Biochemist: The target is a DUF2007 domain-containing protein from Betaproteobacteria: MRRVYVATTPLDAYLLRDQLAHAGIDAKVFNEFARGALGDIPCDAAQPQLWVDDEDEARAESVVRDFATRRATAGSRSCRHCGEENPESFELCWNCGAGL

The starting nanobody, numbered sequentially, is: QVQLVESGGGSVQPGESLRLSCQASGRDSNFLSMAWYRQAPGKQRELVARIRIDGRTAYGDSAWGRFTISRDNTRNTVYLQMTSLNVEDTAVYYCNGIGLDLDYSGNPRLYWGRGTQVTVSS

Here is the predicted structure of the unmutated complex.
Amino acid sequence: MRRVYVATTPLDAYLLRDQLAHAGIDAKVFNEFARGALGDIPCDAAQPQLWVDDEDEARAESVVRDFATRRATAGSRSCRHCGEENPESFELCWNCGAGL
Amino acid sequence: QVQLVESGGGSVQPGESLRLSCQASGRDSNFLSMAWYRQAPGKQRELVARIRIDGRTAYGDSAWGRFTISRDNTRNTVYLQMTSLNVEDTAVYYCNGIGLDLDYSGNPRLYWGRGTQVTVSS
């Protein structure tokens, strides 16, 4: 397996996994939030990571590049009720459902 | 069509336990967040517990130390284990899910179950 993305938020990790799945690529999300708190993982492993099979890497990299470009140009804002970061295009917080 | 169906409600005596389940149907992708809310007669609906797709949880004040939320992403199901129940826990318990709808361009939608009654009485 190959790592194709390190997400800055849990939302981005699972959005990208869904986009990869739509393209026919099975991606694993390593979300070690609870385990990463134990300090046995490198610093960047505390962020969610997406991994694909070696044979899917090239196709996945194309999907990842398009996703990252769109996310880099999108704004974000914090939810007033739970503090979670959301893309500015969202009308509801992905974490708690409050209006944005 | 997406539906959330609660089960496991019922009548119990104080001090007993119940486990609520909520099964999503009509949707293959996981919810980004799932939650249990409750509403007792004459009261506002309140958060009991929430769990994100990554497993991180949050609990409302009413659940302090007694309730545990968990989820099974392979079944798109959320659970609420309730222990040490008392009369004040009597309410309708609602399942809630937040997910991106295929009809939206990346916007989240709220989904609600119809609720399951929990009654705690001697």

Structural biologist: Every structure and binding outcome here is a computer prediction, not a measurement.

Biochemist: The first candidate carries S29H in CDR1 and L100P in CDR3. What do the original residues touch?

Structural biologist: S29 grazes target D18, and L100 rests on target L15. The prediction is essentially unchanged, so the start remains the working design. H29 finds no lasting partner, while P100 lies against target Y14, perhaps trading one hydrophobic contact for another.

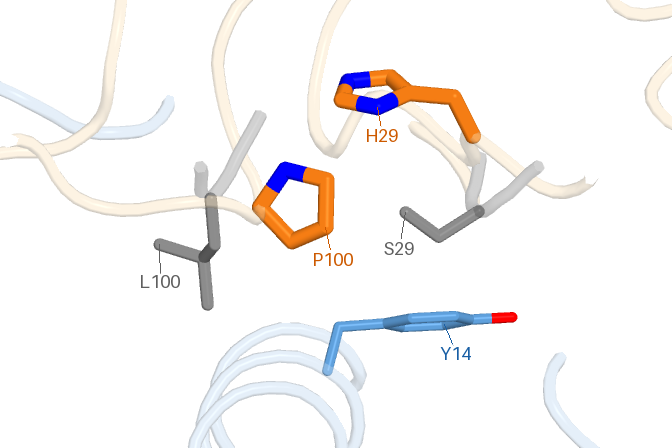
L100P and S29H near target Y14, with old side chains gray, new ones orange and target residues blue. These views use one predicted model apiece and draw its polar contacts as dashes; the text follows the consensus of the predictions, so the two can differ.

Biochemist: What about N107Q with L110Q? In CDR3, N107 hydrogen-bonds to the backbone of target S89 and E91, and L110 lies on target L92.

Structural biologist: That is computed to be unfavorable. The nanobody shifts, Q107 bonds to the target's G75 backbone instead, and Q110 makes only glancing contacts. Binder R52 also loses its salt bridge to target E84, which may contribute.

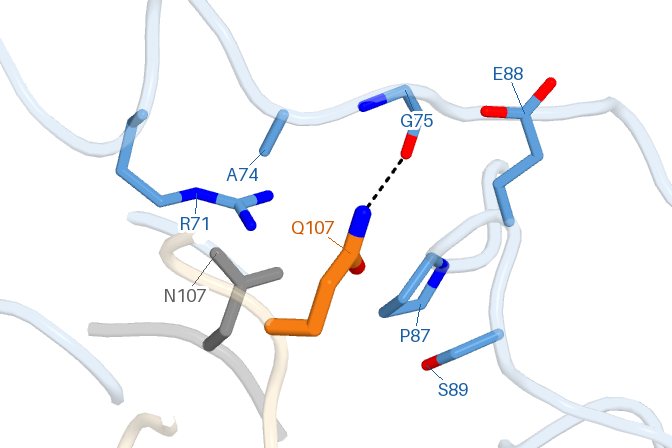
N107Q with target G75, P87 and S89.

Biochemist: And N107Q with G106V? The glycine only brushes target F90.

Structural biologist: This pair comes out ahead in the prediction and joins the working design. The pose moves, V106 meets F90, and Q107 keeps both backbone bonds while also lying against it. Covering that aromatic ring plausibly helps.

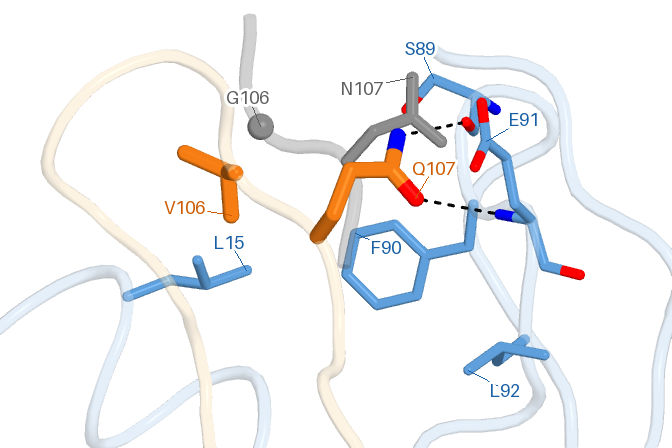
N107Q and G106V with target S89, F90 and E91.

Biochemist: Next are L32V and L110N. CDR1's L32 sits among target P10, L11, Y14 and W94, and L110 touches target L92.

Structural biologist: The candidate falls behind in the prediction. V32 reaches only Y14 and W94, and N110 bonds to the target's G97 backbone instead of covering L92. Lost hydrophobic packing is a likely cost.

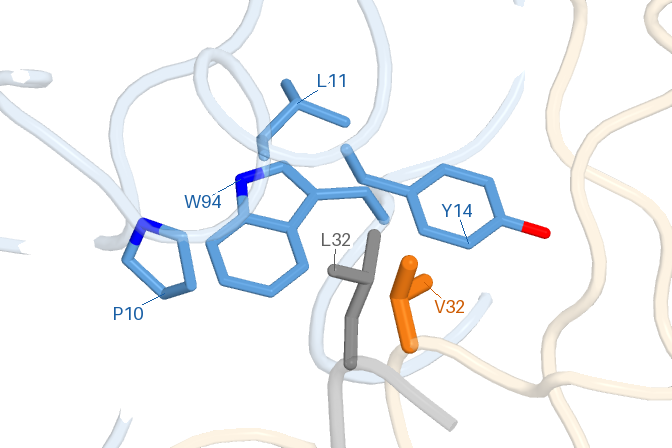
L32V with target P10, L11, Y14 and W94.

Biochemist: How about R52A with P108G? CDR2's R52 touches target P10 and pairs with E84; CDR3's P108 contacts target F90, L92 and W94.

Structural biologist: They are computed to be strongly unfavorable, and no reliable binding mode emerges. Removing a charge pair and a rigid hydrophobic ring together may leave too little to hold on.

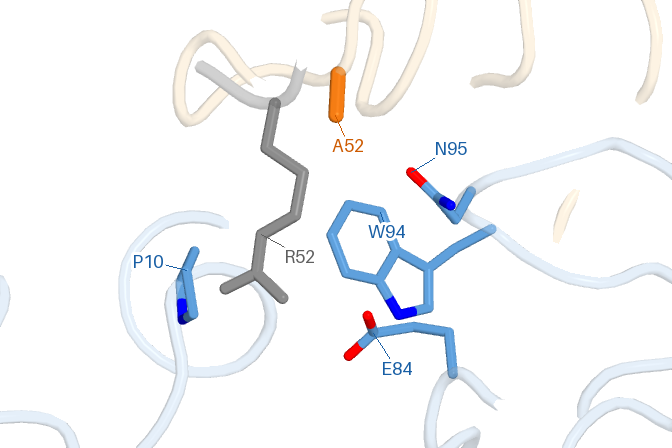
R52A with target P10, E84 and W94.

Biochemist: Suppose those same residues become R52Y and P108V?

Structural biologist: That comes out behind in the prediction. V108 keeps the proline's partners and adds target C93. Y52 hydrogen-bonds to target N95 but cannot form the salt bridge, which I suspect matters more.

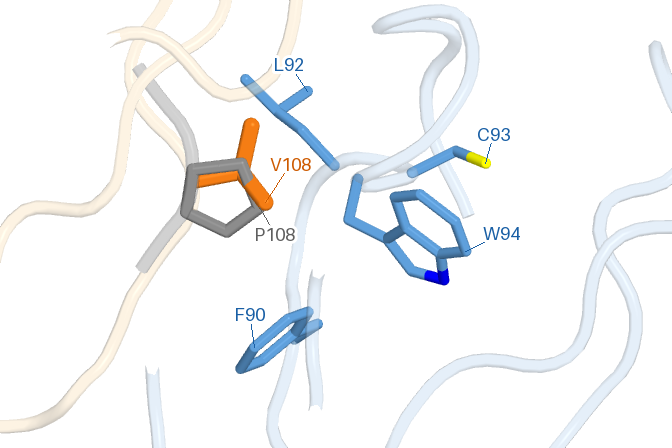
P108V with target F90, L92, C93 and W94.

Biochemist: Then R50I with R52S? Beside the R52 salt bridge, CDR2's R50 lies on target C96 and bonds to its backbone.

Structural biologist: The computed result is sharply unfavorable, with no dependable pose. Neither replacement offers arginine's reach or charge, a possible explanation.

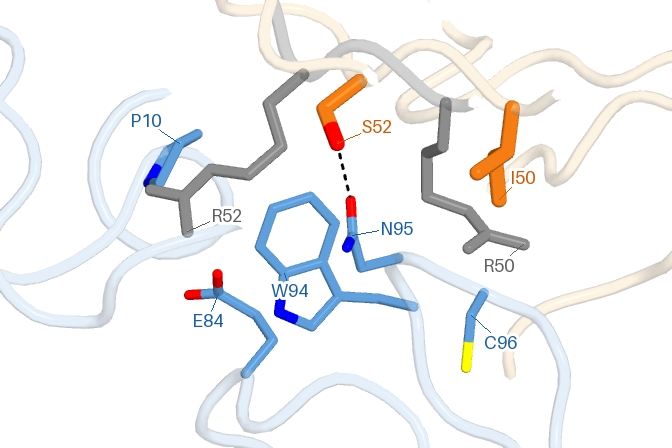
R52S and R50I with target E84, N95 and C96.

Biochemist: What do D54E and P108A do? CDR2's D54 touches target P10, and P108 still contacts target F90, L92 and W94.

Structural biologist: They are computed to be favorable, and both are carried forward. The longer E54 additionally reaches target A46 and P48, while A108 retains all three partners. That extra reach may help, though the mutations aren't separated.

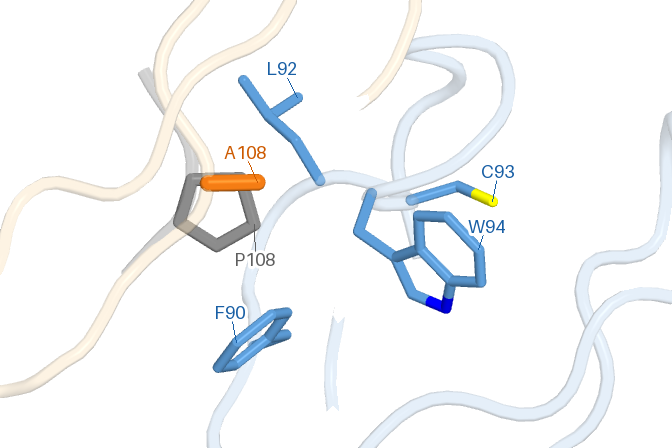
P108A with target F90, L92 and W94.

Biochemist: Now R50Y with R52L. The arginines engage target N95 and C96, and target E84 and W94, respectively.

Structural biologist: This candidate lands far behind in the prediction, without a trustworthy pose. Bulk apparently cannot replace the arginines' polar interactions.

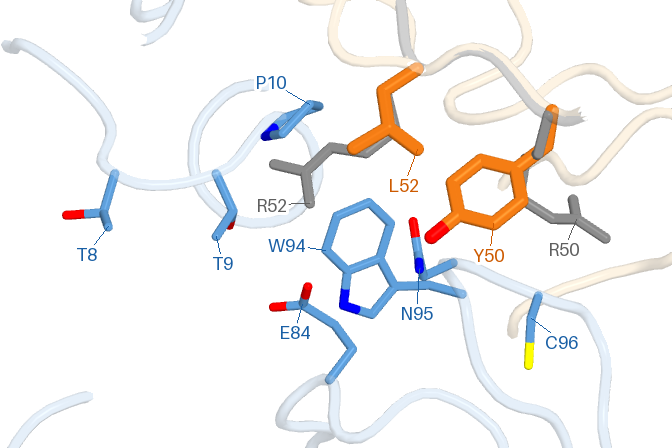
R52L and R50Y laid onto the earlier pose, with target E84, W94, N95 and C96.

Biochemist: What about N30D, I98V and L102Y? CDR1's N30 touches target Y14. In CDR3, I98 contacts target W94 and C96, and L102 meets target D18.

Structural biologist: The trio comes out ahead in the prediction and enters the working design. D30 stays on Y14 and gains a salt bridge to R17 on the target's helix. V98 keeps only W94, and Y102 stays on D18. The new charge pair is a plausible cause, though it isn't isolated.

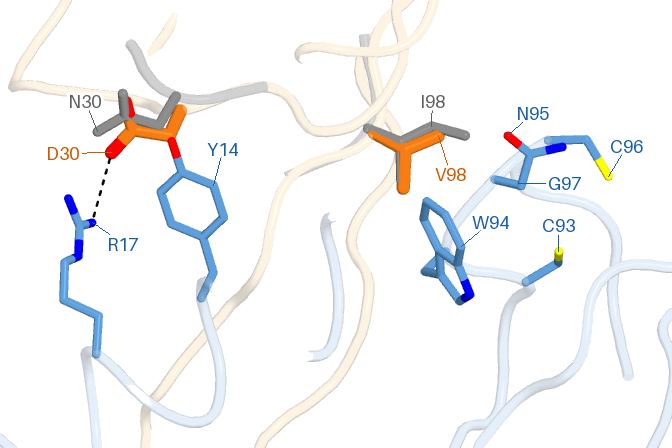
I98V and N30D with target Y14, R17 and W94.

Biochemist: And L100I with L110V? L100 now rests on target L11 and F90, and L110 on target G97.

Structural biologist: The prediction is level, and neither is kept. Both replacements hold the same partners, so these sites seem to tolerate similar aliphatic side chains.

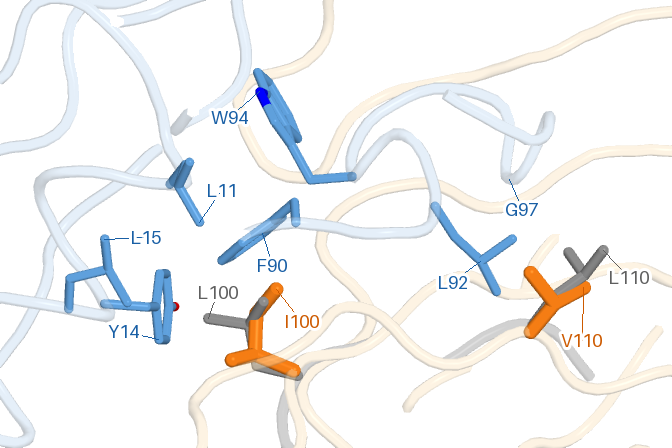
L100I and L110V with target L11, F90 and G97.

Biochemist: How do R50S and R52H fare? R50 lies on target N95 and C96, and R52 on target W94 while pairing with E84.

Structural biologist: They are computed to be highly unfavorable. S50 has no stable contact, and H52 only hydrogen-bonds to N95. The shorter side chains probably cannot span the gap.

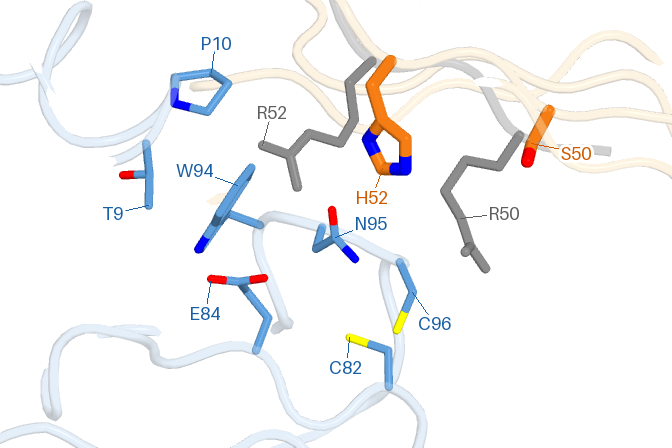
R52H and R50S with target E84, N95 and C96.

Biochemist: Take the reversions D30N, V98I and V106G. D30 engages target Y14 and R17, V98 touches target W94, and V106 target L15 and F90.

Structural biologist: Together they fall far behind in the prediction. The pose shifts, and although I98 regains target C96, N30 merely skims R17 and G106 hardly meets F90. Losing both the salt bridge and the valine's packing probably hurts.

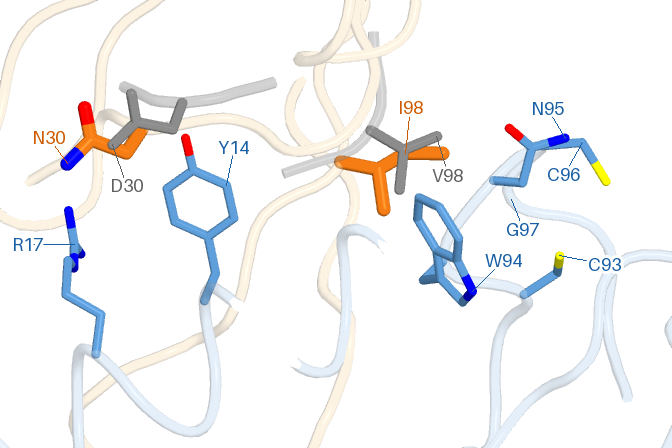
V98I and D30N with target R17, W94 and C96.

Biochemist: What if D30T accompanies R50V? Again, D30 holds target Y14 and R17, and R50 target N95 and C96.

Structural biologist: The computed effect is strongly unfavorable. T30 keeps Y14 but has no charge for R17, and V50 makes no lasting contact. Either loss could be responsible.

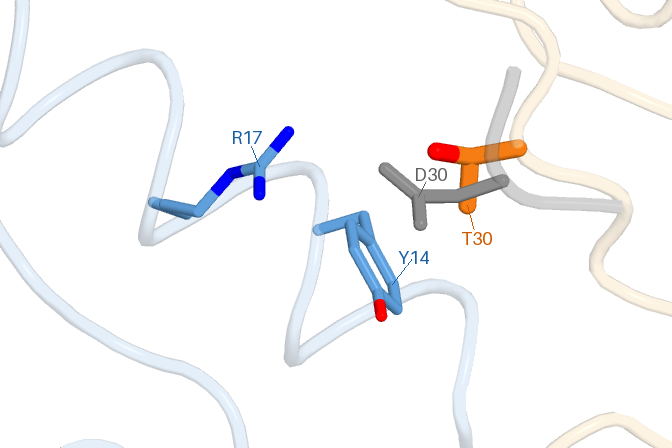
D30T with target Y14 and R17.

Biochemist: And I53F with R56I, in CDR2? I53 contacts target P10, Y14 and N31, while R56 grazes target D44.

Structural biologist: The pair comes out behind in the prediction. F53 keeps P10 but exchanges its other partners for target V29 and P48, and I56 settles on nothing. The ring may fit less well beside Y14.

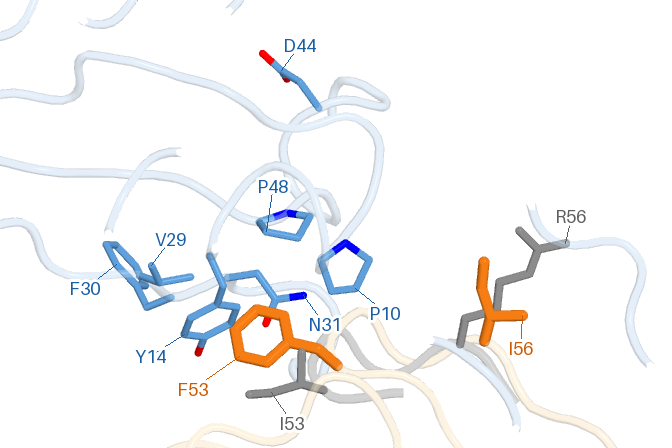
I53F and R56I with target P10, Y14, V29 and P48.

Biochemist: What of D30N, E54D and V106F? D30 pairs with target R17, E54 spans target P10, A46 and P48, and V106 covers target L15 and F90.

Structural biologist: That is computed to be very unfavorable. The nanobody repositions, N30 loses the salt bridge, and D54 touches only target Y14. F106 reaches target R70, R71, S89 and F90, but binder L32 and I53 leave target P10, which may outweigh those gains.

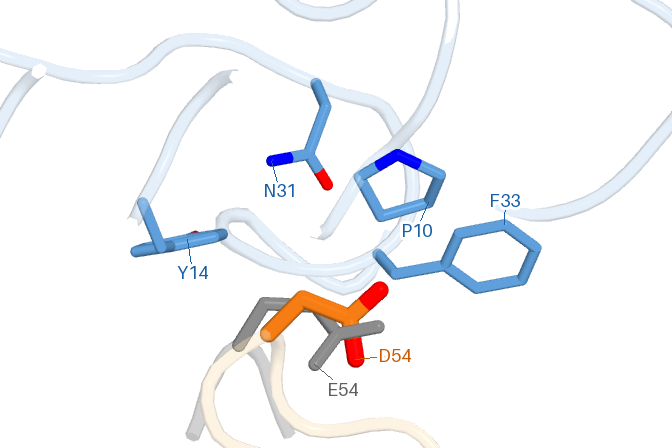
E54D with target P10 and Y14.

Biochemist: And D30M with S33L? D30 has target Y14 and R17, and CDR1's S33 hydrogen-bonds to the target's N95 backbone.

Structural biologist: They come out far behind in the prediction. In a shifted pose, M30 lies on target Y14 and D18, and L33 on target W94, N95 and C96. The added packing seemingly cannot repay the lost salt bridge and hydrogen bond.

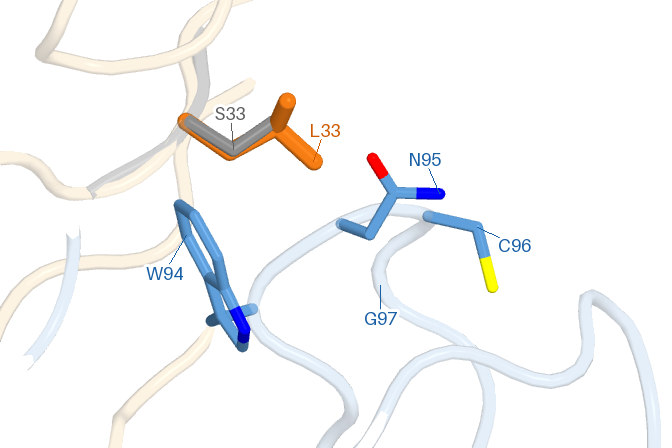
S33L with target W94, N95 and C96.

Biochemist: Which design is best overall?

Structural biologist: The one carrying N30D, D54E, I98V, L102Y, G106V, N107Q and P108A, which is far ahead of the start in the prediction: QVQLVESGGGSVQPGESLRLSCQASGRDSDFLSMAWYRQAPGKQRELVARIRIEGRTAYGDSAWGRFTISRDNTRNTVYLQMTSLNVEDTAVYYCNGVGLDYDYSVQARLYWGRGTQVTVSS

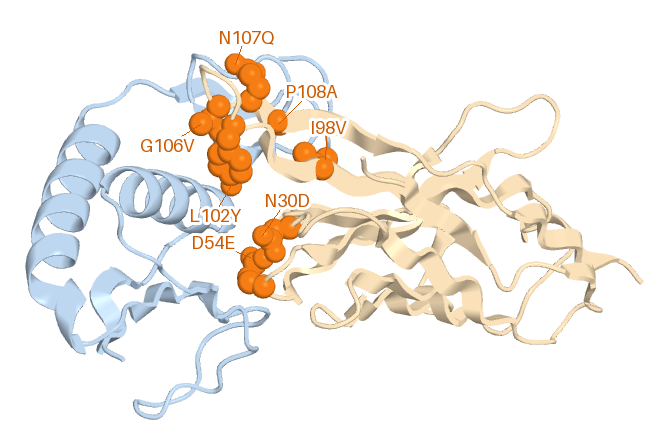
The final complex, target pale blue and binder pale orange, with side chains that differ from the start as orange spheres.

Biochemist: So what does this target want from a binder?

Structural biologist: The predictions favor hydrophobic cover for its P10, L11, Y14, F90 and W94, supplied by binder L32, I53, V98, L100, V106 and A108. Around that, they favor complementary charges: binder D30 for target R17, and binder R52 for target E84. They also favor long side chains at binder R50, against target N95 and C96, and at E54, toward target A46 and P48. Binder S33 and Q107 provide hydrogen bonds to the target's backbone.

Similar aliphatic residues appear tolerated at binder positions 100 and 110. The predictions argue against replacing R50, R52 or D30, shrinking L32, making position 110 polar, or adding bulk at 33 or 53. Since every candidate combines mutations, each single-position preference remains an inference.